# Substitutions in a minibinder against phenolic acid decarboxylase

The target was phenolic acid decarboxylase from Arsenophonus.

Target sequence: MNNFEKHDLTNLVGKHLIYTYENGWQHEIYIKNDSILDYLVCSGSASNRCVKDQSAYIVQIGQNIYKASWTEPTGTSISVILNLRILLLHCNAFFPRWVMDDPQKTACFQNNHINEMEAYRAAGPTYPIEIMDQVATITAADDCCLNNDSVISDATNELTK

Starting binder: SEEIKEKARQDRNQALRLAALFQNFLDLHEASKDKKFSEETVAEMKKYKKIMSDIQDELSKGNVDEEILASAKKEIEKAIALVKKLKAQ

All structures and binding changes here were computed rather than measured, and reflect how a structure prediction model judged each variant's interface.

## Helix 1 and the target's strands

The first variant carried R17K, in binder helix 1. The arginine lay against target E28, L40 and A155, formed a salt bridge with E28, and hydrogen-bonded to the backbone of V151 and S153. The result was a large predicted loss, and the binder could no longer be placed reliably. Lysine keeps the charge, but probably could not replace the branched guanidinium group that tied a target strand and loop together.

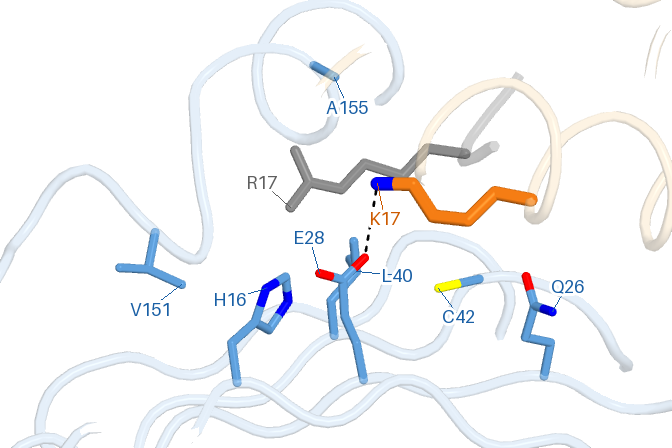
R17K beside target E28, L40, V151 and A155, with the old side chain gray, the new one orange and target residues blue. Here and below, any dashes link polar atoms that lie close in one sampled model; a bond that most other predictions lack is treated as absent in the text.

A20I enlarged an alanine that rested on target C42. This variant ranked lower, and its docking was uncertain. The space over C42 may be too shallow for a branched side chain.

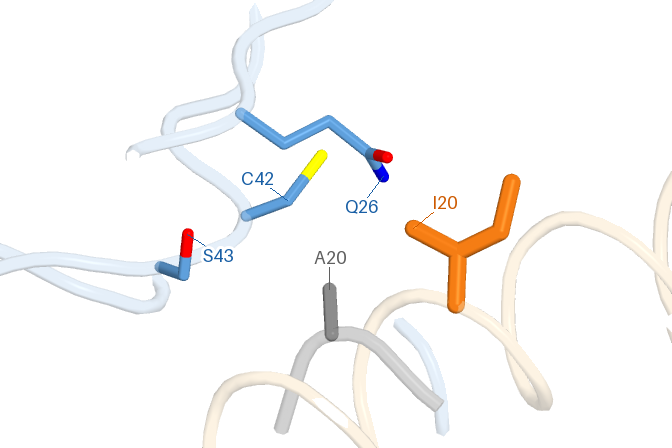
A20I laid onto the earlier design's pose, near target Q26, C42 and S43.

R9F replaced an arginine that only grazed target D142 and C144. The modelled interaction got stronger, making this the best design so far. The phenylalanine sat against target H16, D142 and C144, where a flat, rigid ring probably covered the strand surface better than a flexible, charged chain.

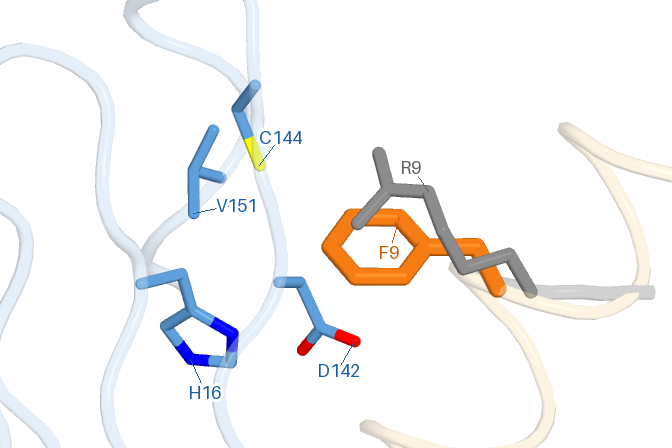
R9F with target H16, D142, C144 and V151.

With F9 in place, L28E put a charge further along helix 1, where the leucine had no consistent contact with the target. It ranked far lower, with no dependable binding mode. Interface contacts do not explain this, though the leucine may have supported the binder's own fold.

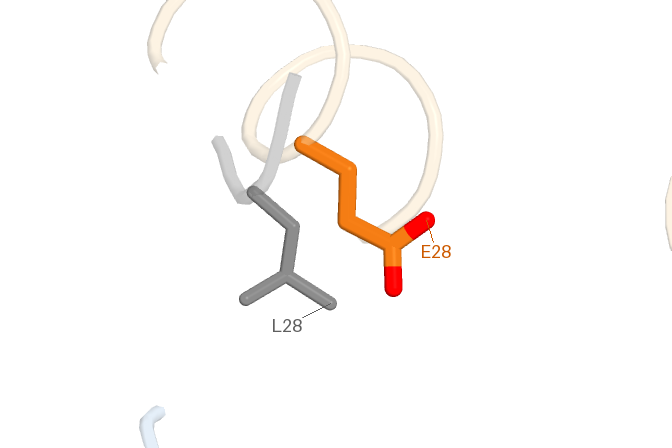
L28E, with no target residue close enough to be drawn.

## Helix 1 and the target's loops

Q14N shortened a glutamine that hydrogen-bonded to the backbone of target A155. The substitution was predicted to be harmful. The asparagine only brushed target T156 and L159, and the binder shifted. Binder R17 and L18 came off target A155, and R17 lost its bond to the S153 backbone. New contacts, from binder R17 to target T156 and binder I80 to target L159, did not compensate. The amide apparently needed glutamine's reach.

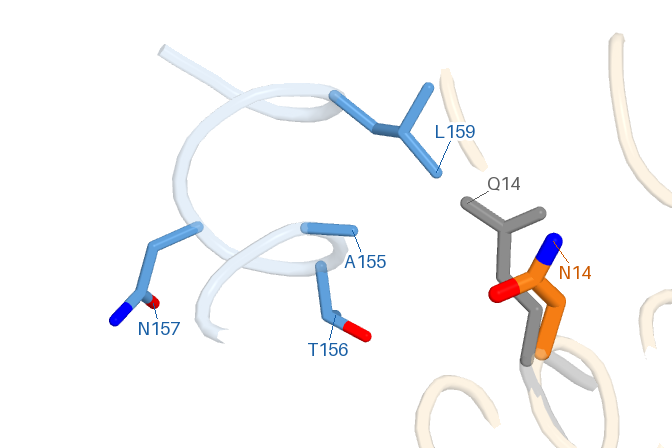
Q14N with target A155, T156, N157 and L159.

L21A/K84E changed a leucine lying on target A155 and a helix 3 lysine that formed a salt bridge with target E158. The pair brought a large predicted loss and left the binder's placement unresolved. Lost packing and repulsion from E158 are both plausible causes, but this variant could not separate them.

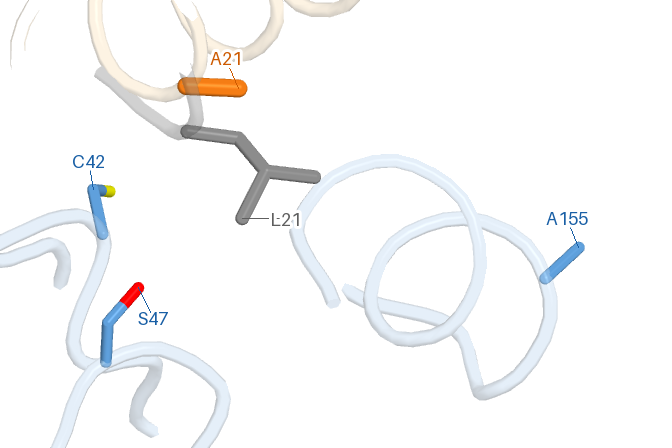
L21A with target C42, S47 and A155.

L21Q changed the same leucine on target A155, this time alone. It ranked higher and joined F9 in the best design so far. The glutamine hydrogen-bonded to target S47 and N48, while binder K84 gained packing against target E158. This site seems to offer polar partners that neither leucine nor alanine could use.

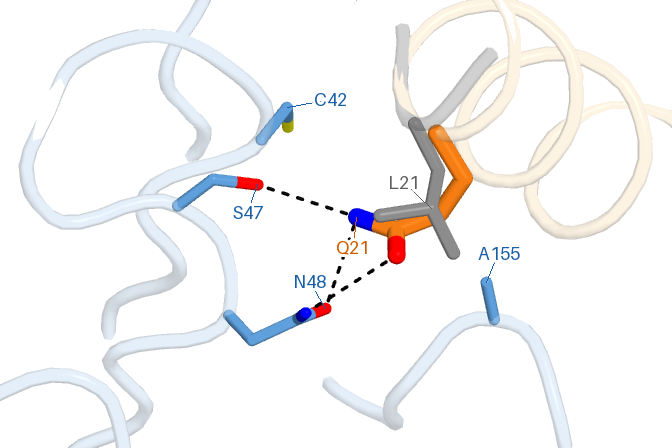
L21Q with target C42, S47, N48 and A155.

N13Y replaced an asparagine in glancing contact with target H16, I18 and V151. The modelled interaction got much weaker, and no convincing complex emerged. Light contact need not mean spare room, and the tyrosine was probably too large for the gap between strand and loop.

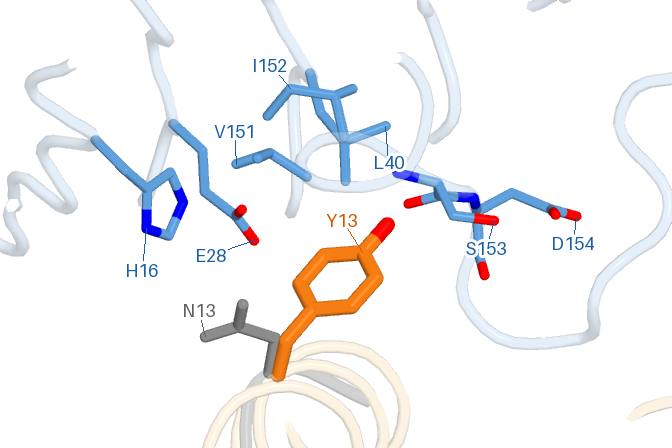
N13Y laid onto the earlier design's pose, near target H16, E28, L40 and V151 to D154.

## The contact face of helices 1 and 3

L16T/I80V trimmed two binder side chains: the leucine lay across target I18 and Q26, and the isoleucine against target T156. Together they gave a predicted gain, and both were carried forward with F9 and Q21. The threonine kept the I18 contact but not Q26, the valine still met T156, and binder K84 lost its packing on target E158. These contacts do not account for the gain, and neither substitution can be credited alone.

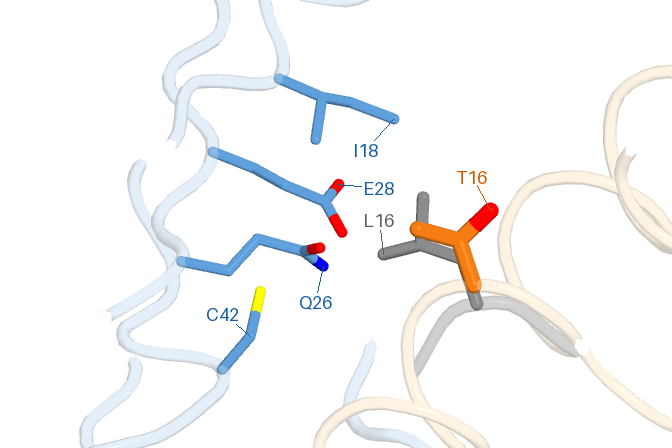
L16T with target I18, Q26, E28 and C42.

L18M exchanged a leucine resting on target A155 for an unbranched hydrophobic residue. It ranked far below the best design so far. The methionine met target L159 instead, binder R17 lost its packing and backbone bond at target S153, and binder V80 left target T156. Leucine's shape may have held this loop where neighbouring binder residues could engage it.

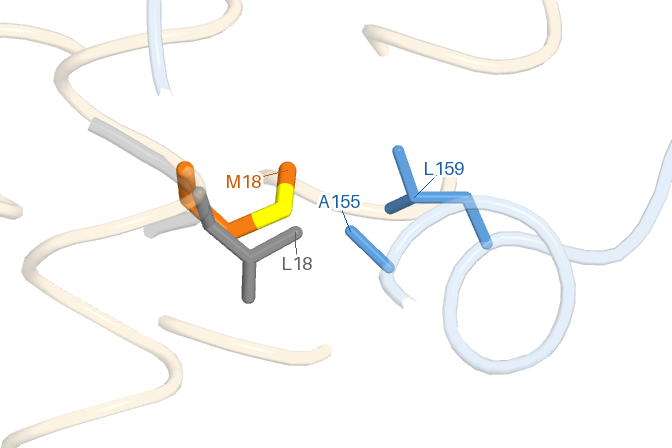
L18M with target A155 and L159.

Q14H/R17L replaced both the glutamine bonded to the target A155 backbone and the arginine linking target E28 to V151 and S153. The combination was predicted to be very harmful, and the binder had no reliable position. Leucine's side chain can form neither a salt bridge nor hydrogen bonds, so, given R17K, losing the arginine was a likely cause. The histidine's share is unknown.

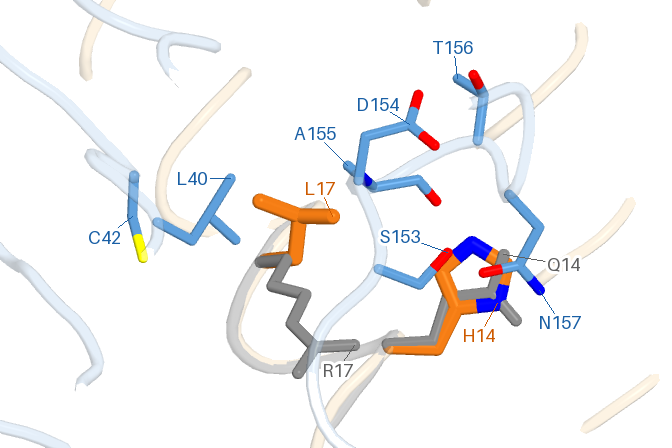
Q14H/R17L laid onto the earlier design's pose, near target L40, C42 and S153 to N157.

Q10Y/N13Y introduced tyrosines where the glutamine had skimmed target S150 and the asparagine had skimmed target H16, I18 and V151. A large predicted loss followed, with the docking again in doubt. N13Y alone had done similar damage in an earlier design, so crowding there may be explanation enough, and little can be said about Q10Y.

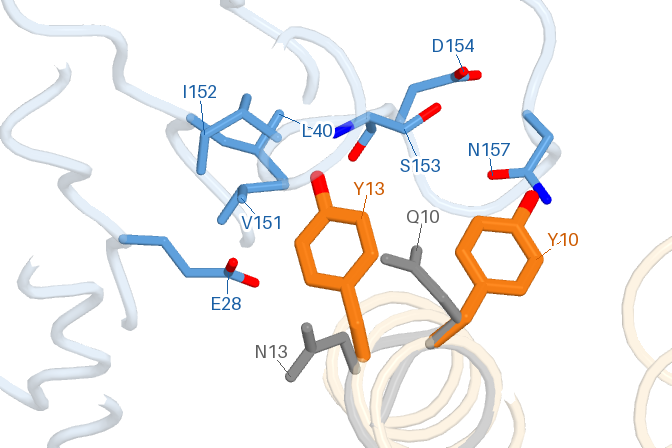
Q10Y/N13Y laid onto the earlier design's pose, near target E28, L40, V151 to D154 and N157.

V83A shrank a helix 3 valine that made only marginal contact with target T156. The modelled interaction became far weaker. The alanine met target L159, but binder Q14 lost its bond to the target A155 backbone, and binder R17 lost its hold on target S153. Removing bulk from helix 3 may have let the loop settle differently, out of register with helix 1.

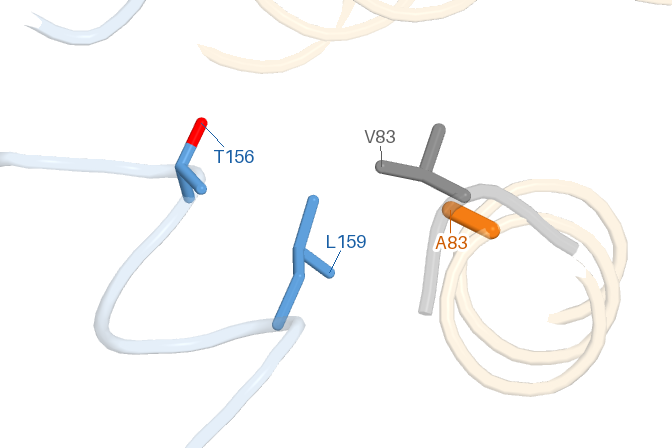
V83A with target T156 and L159.

L18K put a charged residue in place of the leucine on target A155. This variant ranked much lower. The lysine found no lasting partner on the target, and binder R17 lost its packing on target S153 and A155 along with its bond to the S153 backbone. As with methionine, a long, flexible chain seemed unable to seat the loop as leucine did.

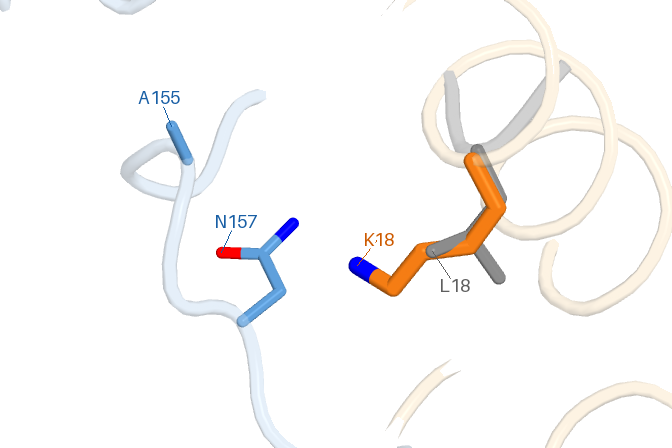
L18K with target A155 and N157.

## The ends of the helix 1 contact

F9W/N24S altered the phenylalanine lying on target D142 and C144, and an asparagine that touched target S43 and hydrogen-bonded to the G44 backbone. The outcome was a predicted loss. The tryptophan hydrogen-bonded to D142 and lay against target C144 and V151, the serine kept the asparagine's contacts, and binder A20 picked up target Q26. Nothing in these contacts clearly explains the loss, and either substitution could have caused it.

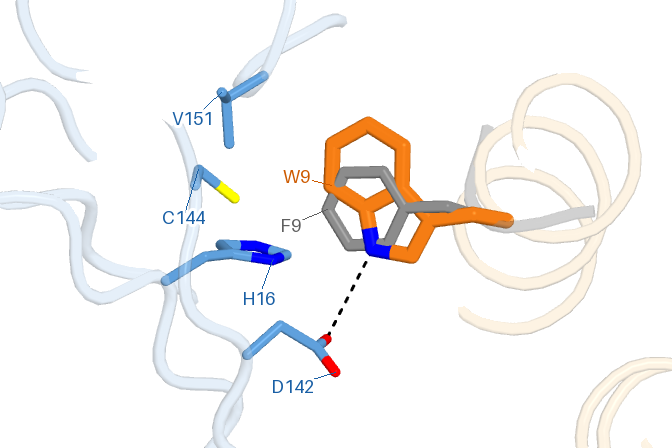
F9W with target H16, D142, C144 and V151.

## The interface as a whole

The best design overall carried R9F/L16T/L21Q/I80V. It ranked far higher than the starting binder, and its interface was predicted with confidence.

Final binder: SEEIKEKAFQDRNQATRLAAQFQNFLDLHEASKDKKFSEETVAEMKKYKKIMSDIQDELSKGNVDEEILASAKKEIEKAVALVKKLKAQ

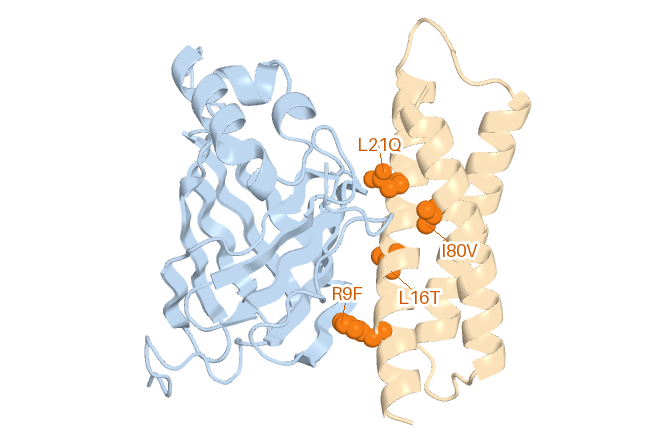
The final complex, with the target pale blue, the binder pale orange and the side chains that differ from the start as orange spheres.

The predictions favor a binder that spans the target's strands and its loop from V151 to E158. At the centre, binder position 17 calls for arginine, pairing with target E28 and bonding to the loop backbone. Glutamine at 14 and leucine at 18 engage target A155, and valine at 83 appears to support that arrangement. Binder V80 and K84 meet target T156, with the lysine also pairing with E158.

Toward one end of helix 1, the predictions favor phenylalanine at 9 over target D142 and C144, beside the salt bridge from binder R12 to D142, which was never varied. Toward the other, they favor a small residue at 20 and glutamine at 21, which in the final model bonded to target S47, N48 and the C42 backbone. Binder N24 adds a bond to the target G44 backbone. Threonine at 16 and valine at 80 are supported only as a pair.

The predictions argue against bulk at binder positions 13 and 20, shorter side chains at 14 and 83, flexible replacements at 18, glutamate at 28, and giving up the arginine at 17, even for lysine.